The target is an ArsR/SmtB family transcription factor from Streptomyces.

Target sequence: MKSEDQQARRAGELLPQPDVAEIDLVKVMHALGDSTRMHLFRTFAETGLQCDCSSERLGLSHLHKSTVSHHLRILRESGLTSTWAVGRNRYVELRRDDLESRFPGLVEVLLSSGTA

Starting binder sequence: DEEDDEEDDEEDDEELRKWYKEVYRYLEKRIKELEEEYEENGGKDEDILEFIKVLEKVKEWLKKLLES

Predicted structure:
């Protein structure tokens, strides 16, 4: 249930991320320059908060957990996502409001190109 | 006599425009690199084509911001 994930996040610790004003569009574009990270970006945009508890929920069951963690860290450090650590689990959410404030209309552009 | 406030506003806009132009140049370079990678892969990697399309749309988004 989504409400269980939201409650679990409240118990978590927010991992380091850039302030909104420090979000750098070049770093954002570099982070999205990988098909796996673009997939993750679209997934978070569609579903909201997600847990990395299962690679299957993220559509990444073909990758090692360390590879998934690496991708999630790059997204976090770029400013695209926020991550809360709860034990071994990571709860990840697109920083949609922050990105809209920093780059008005960009998220919509990024999402619209993936549809036909 | 007191145009300093307006001058400060113009400096902020100019720095923002420089930053957008830097990103635009980066995207042009990145698209060329991806087009070369696509040709090296035999012109069959749909993920590369999809990503090029995304970058082209971000370029257009930047262009509209610079024109406004």
């Amino acid at each position: 249930m989504k409400s269980e994930d939201q409650q679990a996040r409240r118990a978590g610790e927010l991992l380091p991320q850039p302030d909104v004003a420090e979000i750098d569009l070049v770093k954002v574009m570099h982070a999205l320059g990988d098909s796996t990270r673009m997939h993750l970006f679209r997934t978070f945009a569609e579903t909201g908060l997600q847990c990395d508890c299962s690679s299957e929920r993220l559509g990444l069951s073909h990758l090692h957990k360390s590879t998934v963690s690496h991708h999630l860290r790059i997204l976090r450090e770029s400013g695209l996502t926020s991550t809360w650590a709860v034990g071994r689990n990571r709860y990840v959410e697109l920083r949609r409001d922050d990105l809209e404030s920093r780059f008005p209309g960009l998220v919509e552009v990024l999402l619209s190109s993936g549809t036909a | 006599d007191e145009e300093d406030d307006e001058e400060d506003d113009e400096e902020d806009d100019e720095e923002l425009r420089k930053w957008y132009k830097e990103v635009y140049r980066y995207l042009e370079k990145r698209i060329k690199e991806l087009e070369e990678e696509y040709e090296e892969n035999g012109g069959k990697d749909e993920d590369i084509l999809e990503f090029i399309k995304v970058l082209e749309k971000v370029k257009e988004w930047l262009k509209k911001l610079l024109e406004s």

All structures and effects on binding were predicted by computer, and none was measured.

## Variant 1: Y26→R

The change Y26→R, in the binder's first helix, was predicted to diminish binding relative to the starting design. The tyrosine had rested against target V26, whereas the arginine variant could not be placed reliably on the target. A flexible, charged side chain was probably a poor substitute for the ring, and the starting design remained the current lead.

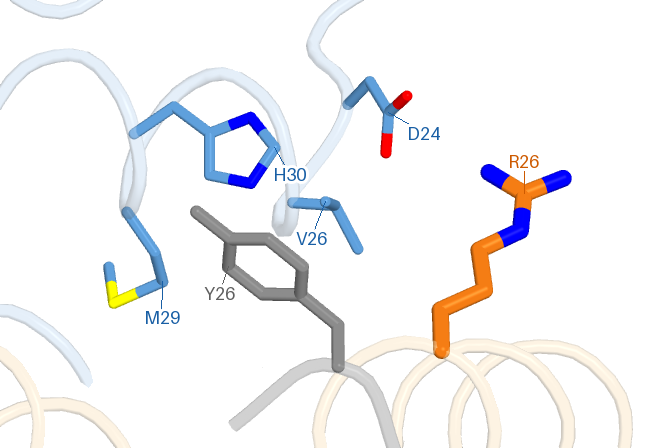
Binder change Y26→R, with the old side chain in gray, the new one in orange, and target D24, V26, M29 and H30 in blue. Throughout, dashed lines are the polar contacts of just the one model drawn; the text follows the consensus of the predictions, so the two can differ.

## Variant 2: W61→F

In the second helix, W61→F was predicted to diminish binding and was discarded. The tryptophan had covered target L25, F103, P104, L106 and V109 and hydrogen-bonded to the backbone of P104. Phenylalanine is smaller and has no side-chain donor, which may explain why no dependable complex emerged.

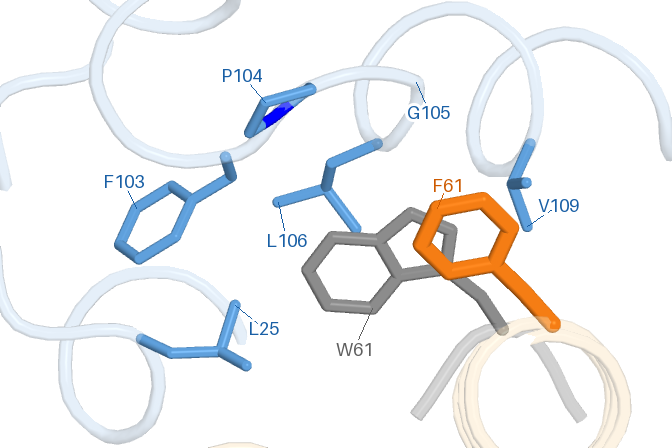
Binder change W61→F beside target L25, F103, P104, L106 and V109.

## Variant 3: L27→I

The first-helix change L27→I left predicted binding about the same. Leucine had lain against target M29, which its branched isomer only grazed. The looser contact apparently cost little, but with no gain, L27 stayed.

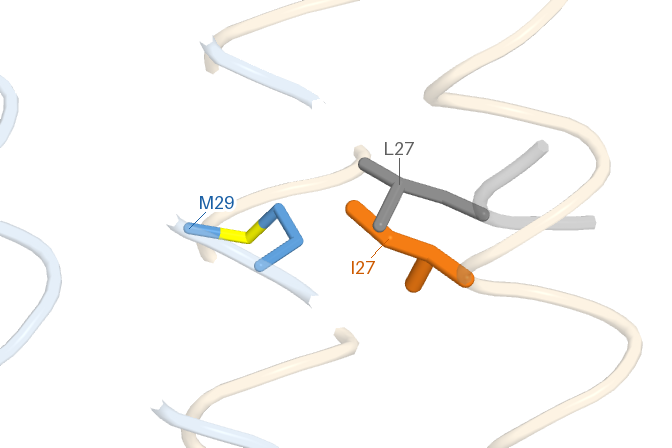
Binder change L27→I next to target M29.

## Variant 4: V54→N

With V54→N in the second helix, binding was predicted to diminish. Valine had only brushed target R42, L110 and S113, yet the asparagine variant had no convincing placement. A polar amide may have been costly to bury near the target's leucine. Valine was retained.

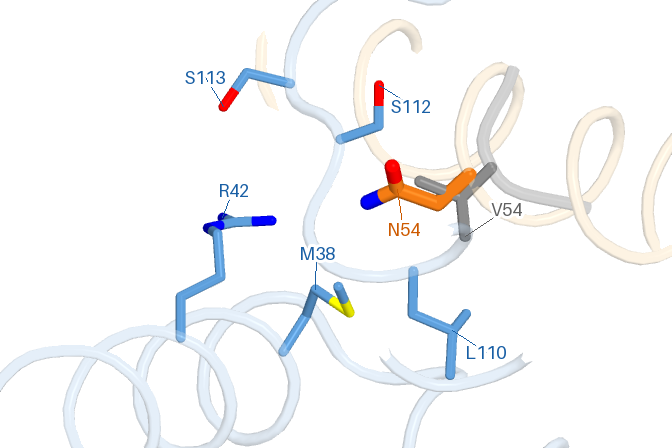
Binder change V54→N with target M38, R42, L110 and S113.

## Variant 5: Y20→R/V23→A

Together, the first-helix changes Y20→R/V23→A were predicted to boost binding greatly, and this variant became the current lead. Binder Y20 had made no lasting contact, and R20 only just reached target L25. Binder V23 had touched target L25 and V26, while the smaller alanine kept only L25.

Contacts also changed elsewhere. Binder Y26 moved from target V26 to M29 and H30, and binder R30 gained a hydrogen bond to the backbone of target G33. Binder V58 and W61 lost their contacts with target L106 and F103, respectively. Less bulk at position 23 may have let the helix settle more favorably, but neither change was tested alone.

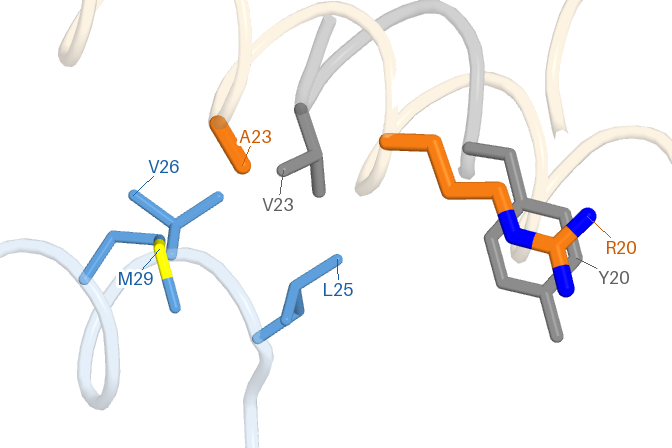
Binder changes Y20→R/V23→A with target L25, V26 and M29.

## Variant 6: R20→F/K57→E

R20→F/K57→E, one change in each helix, was predicted to diminish binding sharply and was dropped. Binder F20 leaned on target L25 more fully than arginine had, while E57 kept the lysine's contact with target S113 and added a hydrogen bond to it. These apparent gains did not explain the loss.

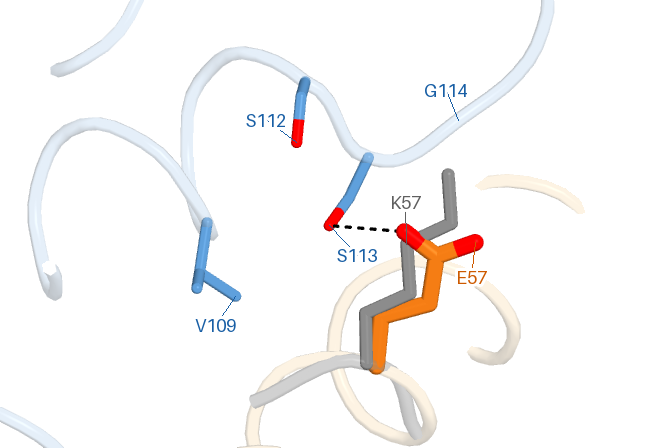
Binder change K57→E near target V109, S112, S113 and G114.

## Variant 7: L27→F/K57→E

The pair L27→F/K57→E was predicted to diminish binding, so the current lead stood. Binder F27 reached target L25 and V26 as well as M29, and E57 stayed against target S113. Binder F51 gained target M29 and L32, but A23 lost target L25, and Y26 slid from target M29 and H30 back to V26. The larger ring may have disturbed the seating of the first helix, although K57→E, shared with the previous variant, could also have contributed.

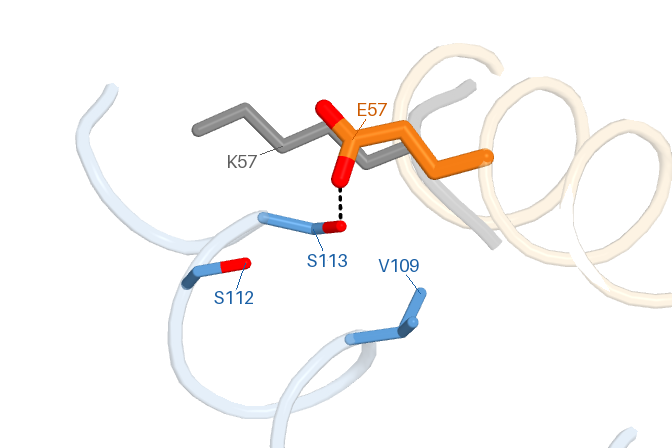
Binder change K57→E with target V109, S112 and S113.

## Variant 8: F51→H

In the second helix, F51→H was predicted to boost binding. Histidine preserved the phenylalanine's contacts with target G33, D34, S35 and M38 and added hydrogen bonds to S35 and the backbone of target L32. Binder R30 also settled against target G33. This patch offered polar partners, so a ring able to hydrogen-bond probably suited it better than a purely nonpolar one. The variant became the current lead.

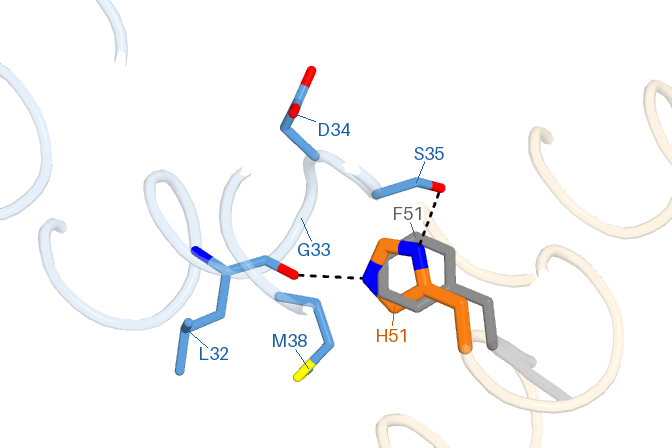
Binder change F51→H beside target L32, G33, D34, S35 and M38.

## Variant 9: E50→H/V54→I

Combining E50→H/V54→I in the second helix made no clear difference to predicted binding, and neither change was kept. Binder E50 had formed a salt bridge with target R42, whereas histidine only skimmed R42 and S113. Binder I54 retained the valine's contacts with target M38 and L110 and added R42. The pair alone could not show whether both changes were neutral or offset each other.

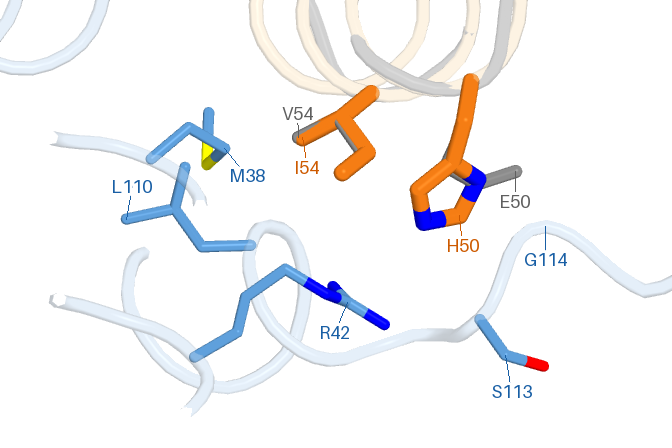
Binder changes E50→H/V54→I with target M38, R42, L110 and S113.

## Variant 10: E40→A

Predicted binding was essentially unchanged by E40→A, in the first helix. Neither side chain made sustained contact with the target, consistent with a position outside the interface. The current lead kept E40.

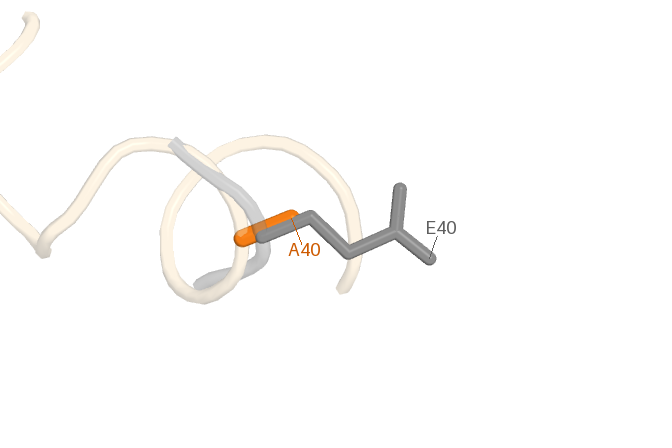
Binder change E40→A, with no target residue near enough to be shown.

## Variant 11: Y26→D

The change Y26→D was predicted to diminish binding severely and was rejected. Tyrosine had lain across target M29 and H30, while aspartate scarcely reached target V26. Binder E22 and R30 also lost their packing against target V26 and G33, respectively, and binder H51 lost its hydrogen bond to target L32. The spread of these losses suggested that the ring helped position neighboring parts of the interface.

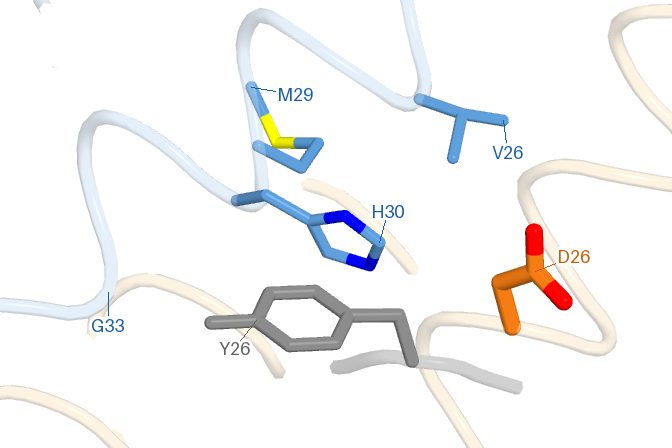
Binder change Y26→D near target V26, M29, H30 and G33.

## Variant 12: V54→I

On its own, V54→I had little effect on predicted binding and was not adopted. Isoleucine again added target R42 to the contacts with M38 and L110, so there seemed to be room for one more carbon. By comparison with variant 9, E50→H had probably been close to neutral too.

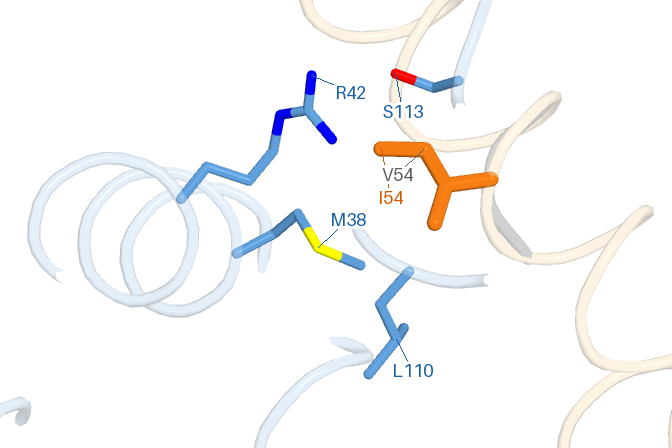
Binder change V54→I beside target M38, R42, L110 and S113.

## Variant 13: E22→F/R30→I

Two first-helix changes, E22→F/R30→I, were predicted to diminish binding and were set aside. Binder F22 touched target V26 as glutamate had. Binder I30 met target M29 but gave up the arginine's packing and backbone hydrogen bond at target G33. Elsewhere, binder Y26 and E50 gained hydrogen bonds to target H30 and the G114 backbone, respectively, while V54 lost target M38. Losing the bond to G33 was a plausible cause, though the two changes were not separated.

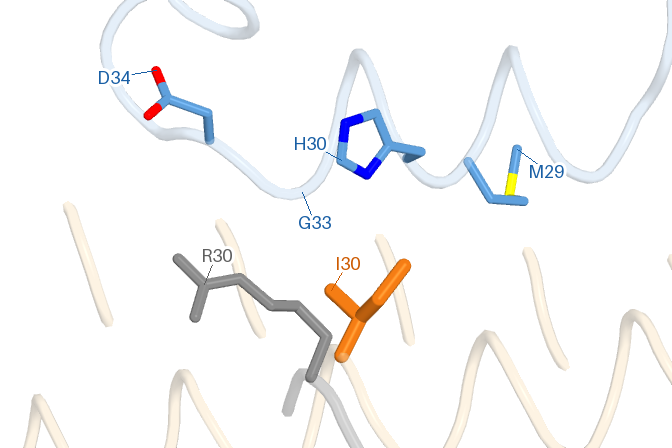
Binder change R30→I with target M29, H30, G33 and D34.

## Variant 14: V54→A

After V54→A, predicted binding held about level. Valine had sat against target M38 and L110, whereas alanine made only glancing contact with these and R42. Close packing here thus appeared dispensable, though the current lead retained valine.

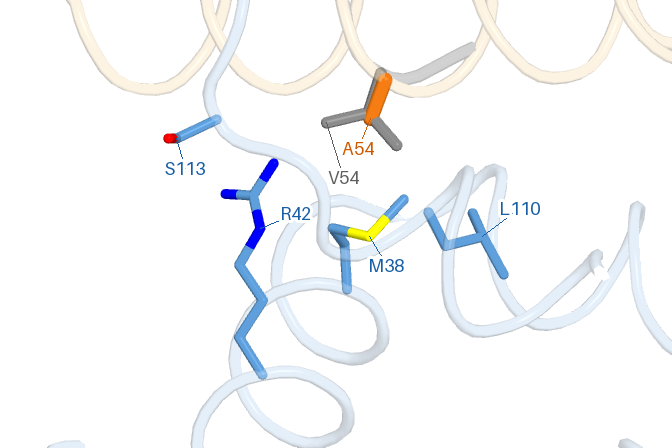
Binder change V54→A near target M38, R42, L110 and S113.

## Variant 15: V54→F

At the same position, V54→F was predicted to diminish binding greatly and was discarded. Valine had fitted against target M38 and L110, but with phenylalanine no reliable bound arrangement was found. Since alanine and isoleucine were tolerated, the ring probably exceeded the available space. Together with the earlier asparagine result, this pointed to a site for modest nonpolar side chains.

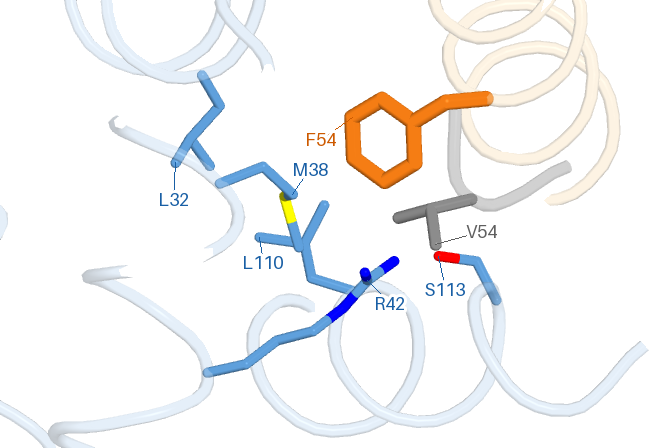
Binder change V54→F with target L32, M38, R42, L110 and S113.

## Variant 16: Y26→K/L34→A

Y26→K/L34→A, both in the first helix, was predicted to diminish binding steeply and was not carried forward. Binder K26 lay against target V26 instead of M29 and H30, and A34 lost the leucine's faint contact with target S35. The binder shifted, parting its E22 and A23 from target V26 and L25 and breaking the hydrogen bond from R30 to target G33. This agreed with the other replacements of Y26, although L34→A may have shared responsibility.

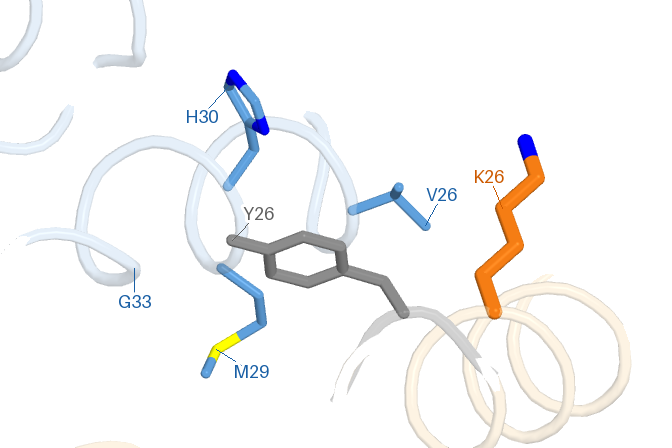
Binder change Y26→K beside target V26, M29, H30 and G33.

## Variant 17: E50→Q

The second-helix change E50→Q was predicted to leave binding much as it was. The salt bridge to target R42 gave way to light contact with R42 and S113. As with histidine, removing the charge cost little, perhaps because water competes effectively with ion pairs near a protein's surface. E50 remained.

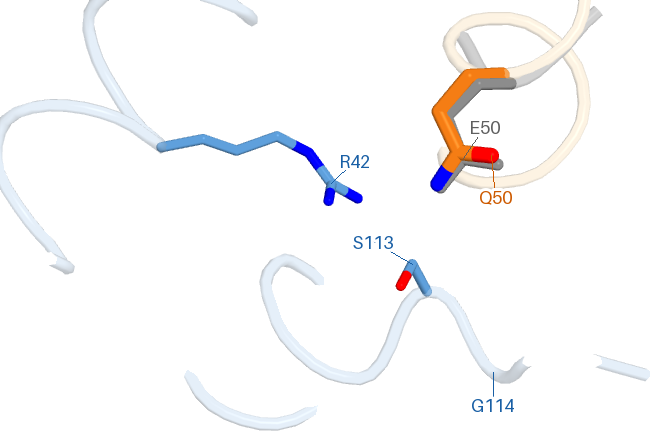
Binder change E50→Q near target R42, S113 and G114.

## Variant 18: E22→R/L55→V

With E22→R/L55→V, one change in each helix, binding was predicted to diminish strongly, and the current lead stayed. Binder R22 lost the glutamate's contact with target V26, and V55 lost the leucine's slight reach to target L32 and M38. Binder Y26 picked up target V26, but H51 lost target D34 and S35, including the hydrogen bond to S35. The shorter residue 55 may have supported H51 less well, though the charge reversal could equally have mattered.

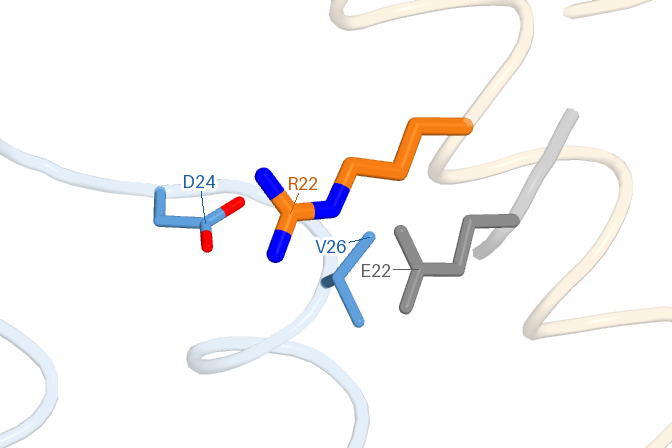
Binder change E22→R with target D24 and V26.

## Variant 19: W19→Q

In the first helix, W19→Q was predicted to boost binding, and the variant became the current lead. Tryptophan had rested on target R102 in the preceding lead. Glutamine instead lay against target D24 and hydrogen-bonded to the backbone of L25. A slender amide able to pair with the main chain probably suited this site better than a bulky ring.

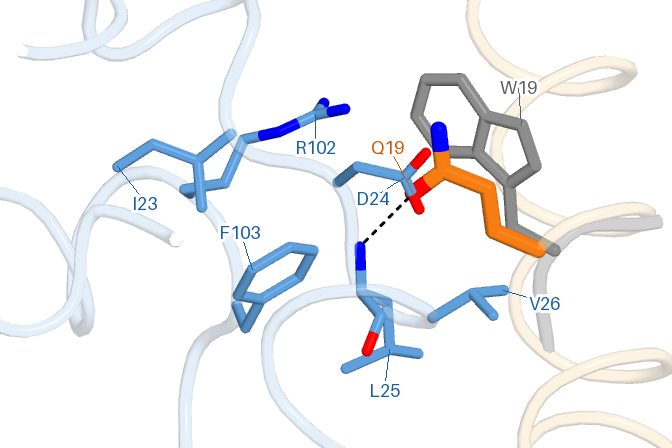
Binder change W19→Q beside target D24, L25, R102 and F103.

## The final design and the target's preferences

The best design was variant 19, which carried W19→Q/Y20→R/V23→A/F51→H and was predicted to bind far better than the starting design, with a confidently modelled interface.

Final binder sequence: DEEDDEEDDEEDDEELRKQRKEAYRYLEKRIKELEEEYEENGGKDEDILEHIKVLEKVKEWLKKLLES

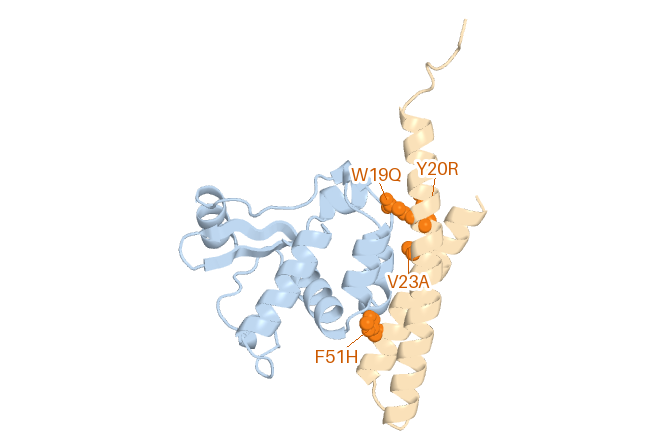
The final complex, with the target in pale blue, the binder in pale orange, and side chains that differ from the start as orange spheres.

The predictions favored a binder that covered the target's nonpolar surface and hydrogen-bonded to its nearby backbone. Two binder aromatics appeared especially important: Y26 against target M29 and H30, and W61 against target G105, L106 and V109. Around them, binder L16 met target F103, E22 met V26, the small A23 met L25, and L27 and V58 met M29. Polar side chains were favored at binder Q19 and H51, and probably R30, which bonded to the target backbone at L25, L32 and G33, respectively.

Binder position 54, facing target M38 and L110, accepted alanine, valine or isoleucine, while the salt bridge from position 50 seemed optional. The predictions argued against charged replacements for Y26, phenylalanine in place of W61, and asparagine or phenylalanine at position 54. They also disfavored variants with charge reversals at binder position 22 or 57, although these were tested only alongside other changes.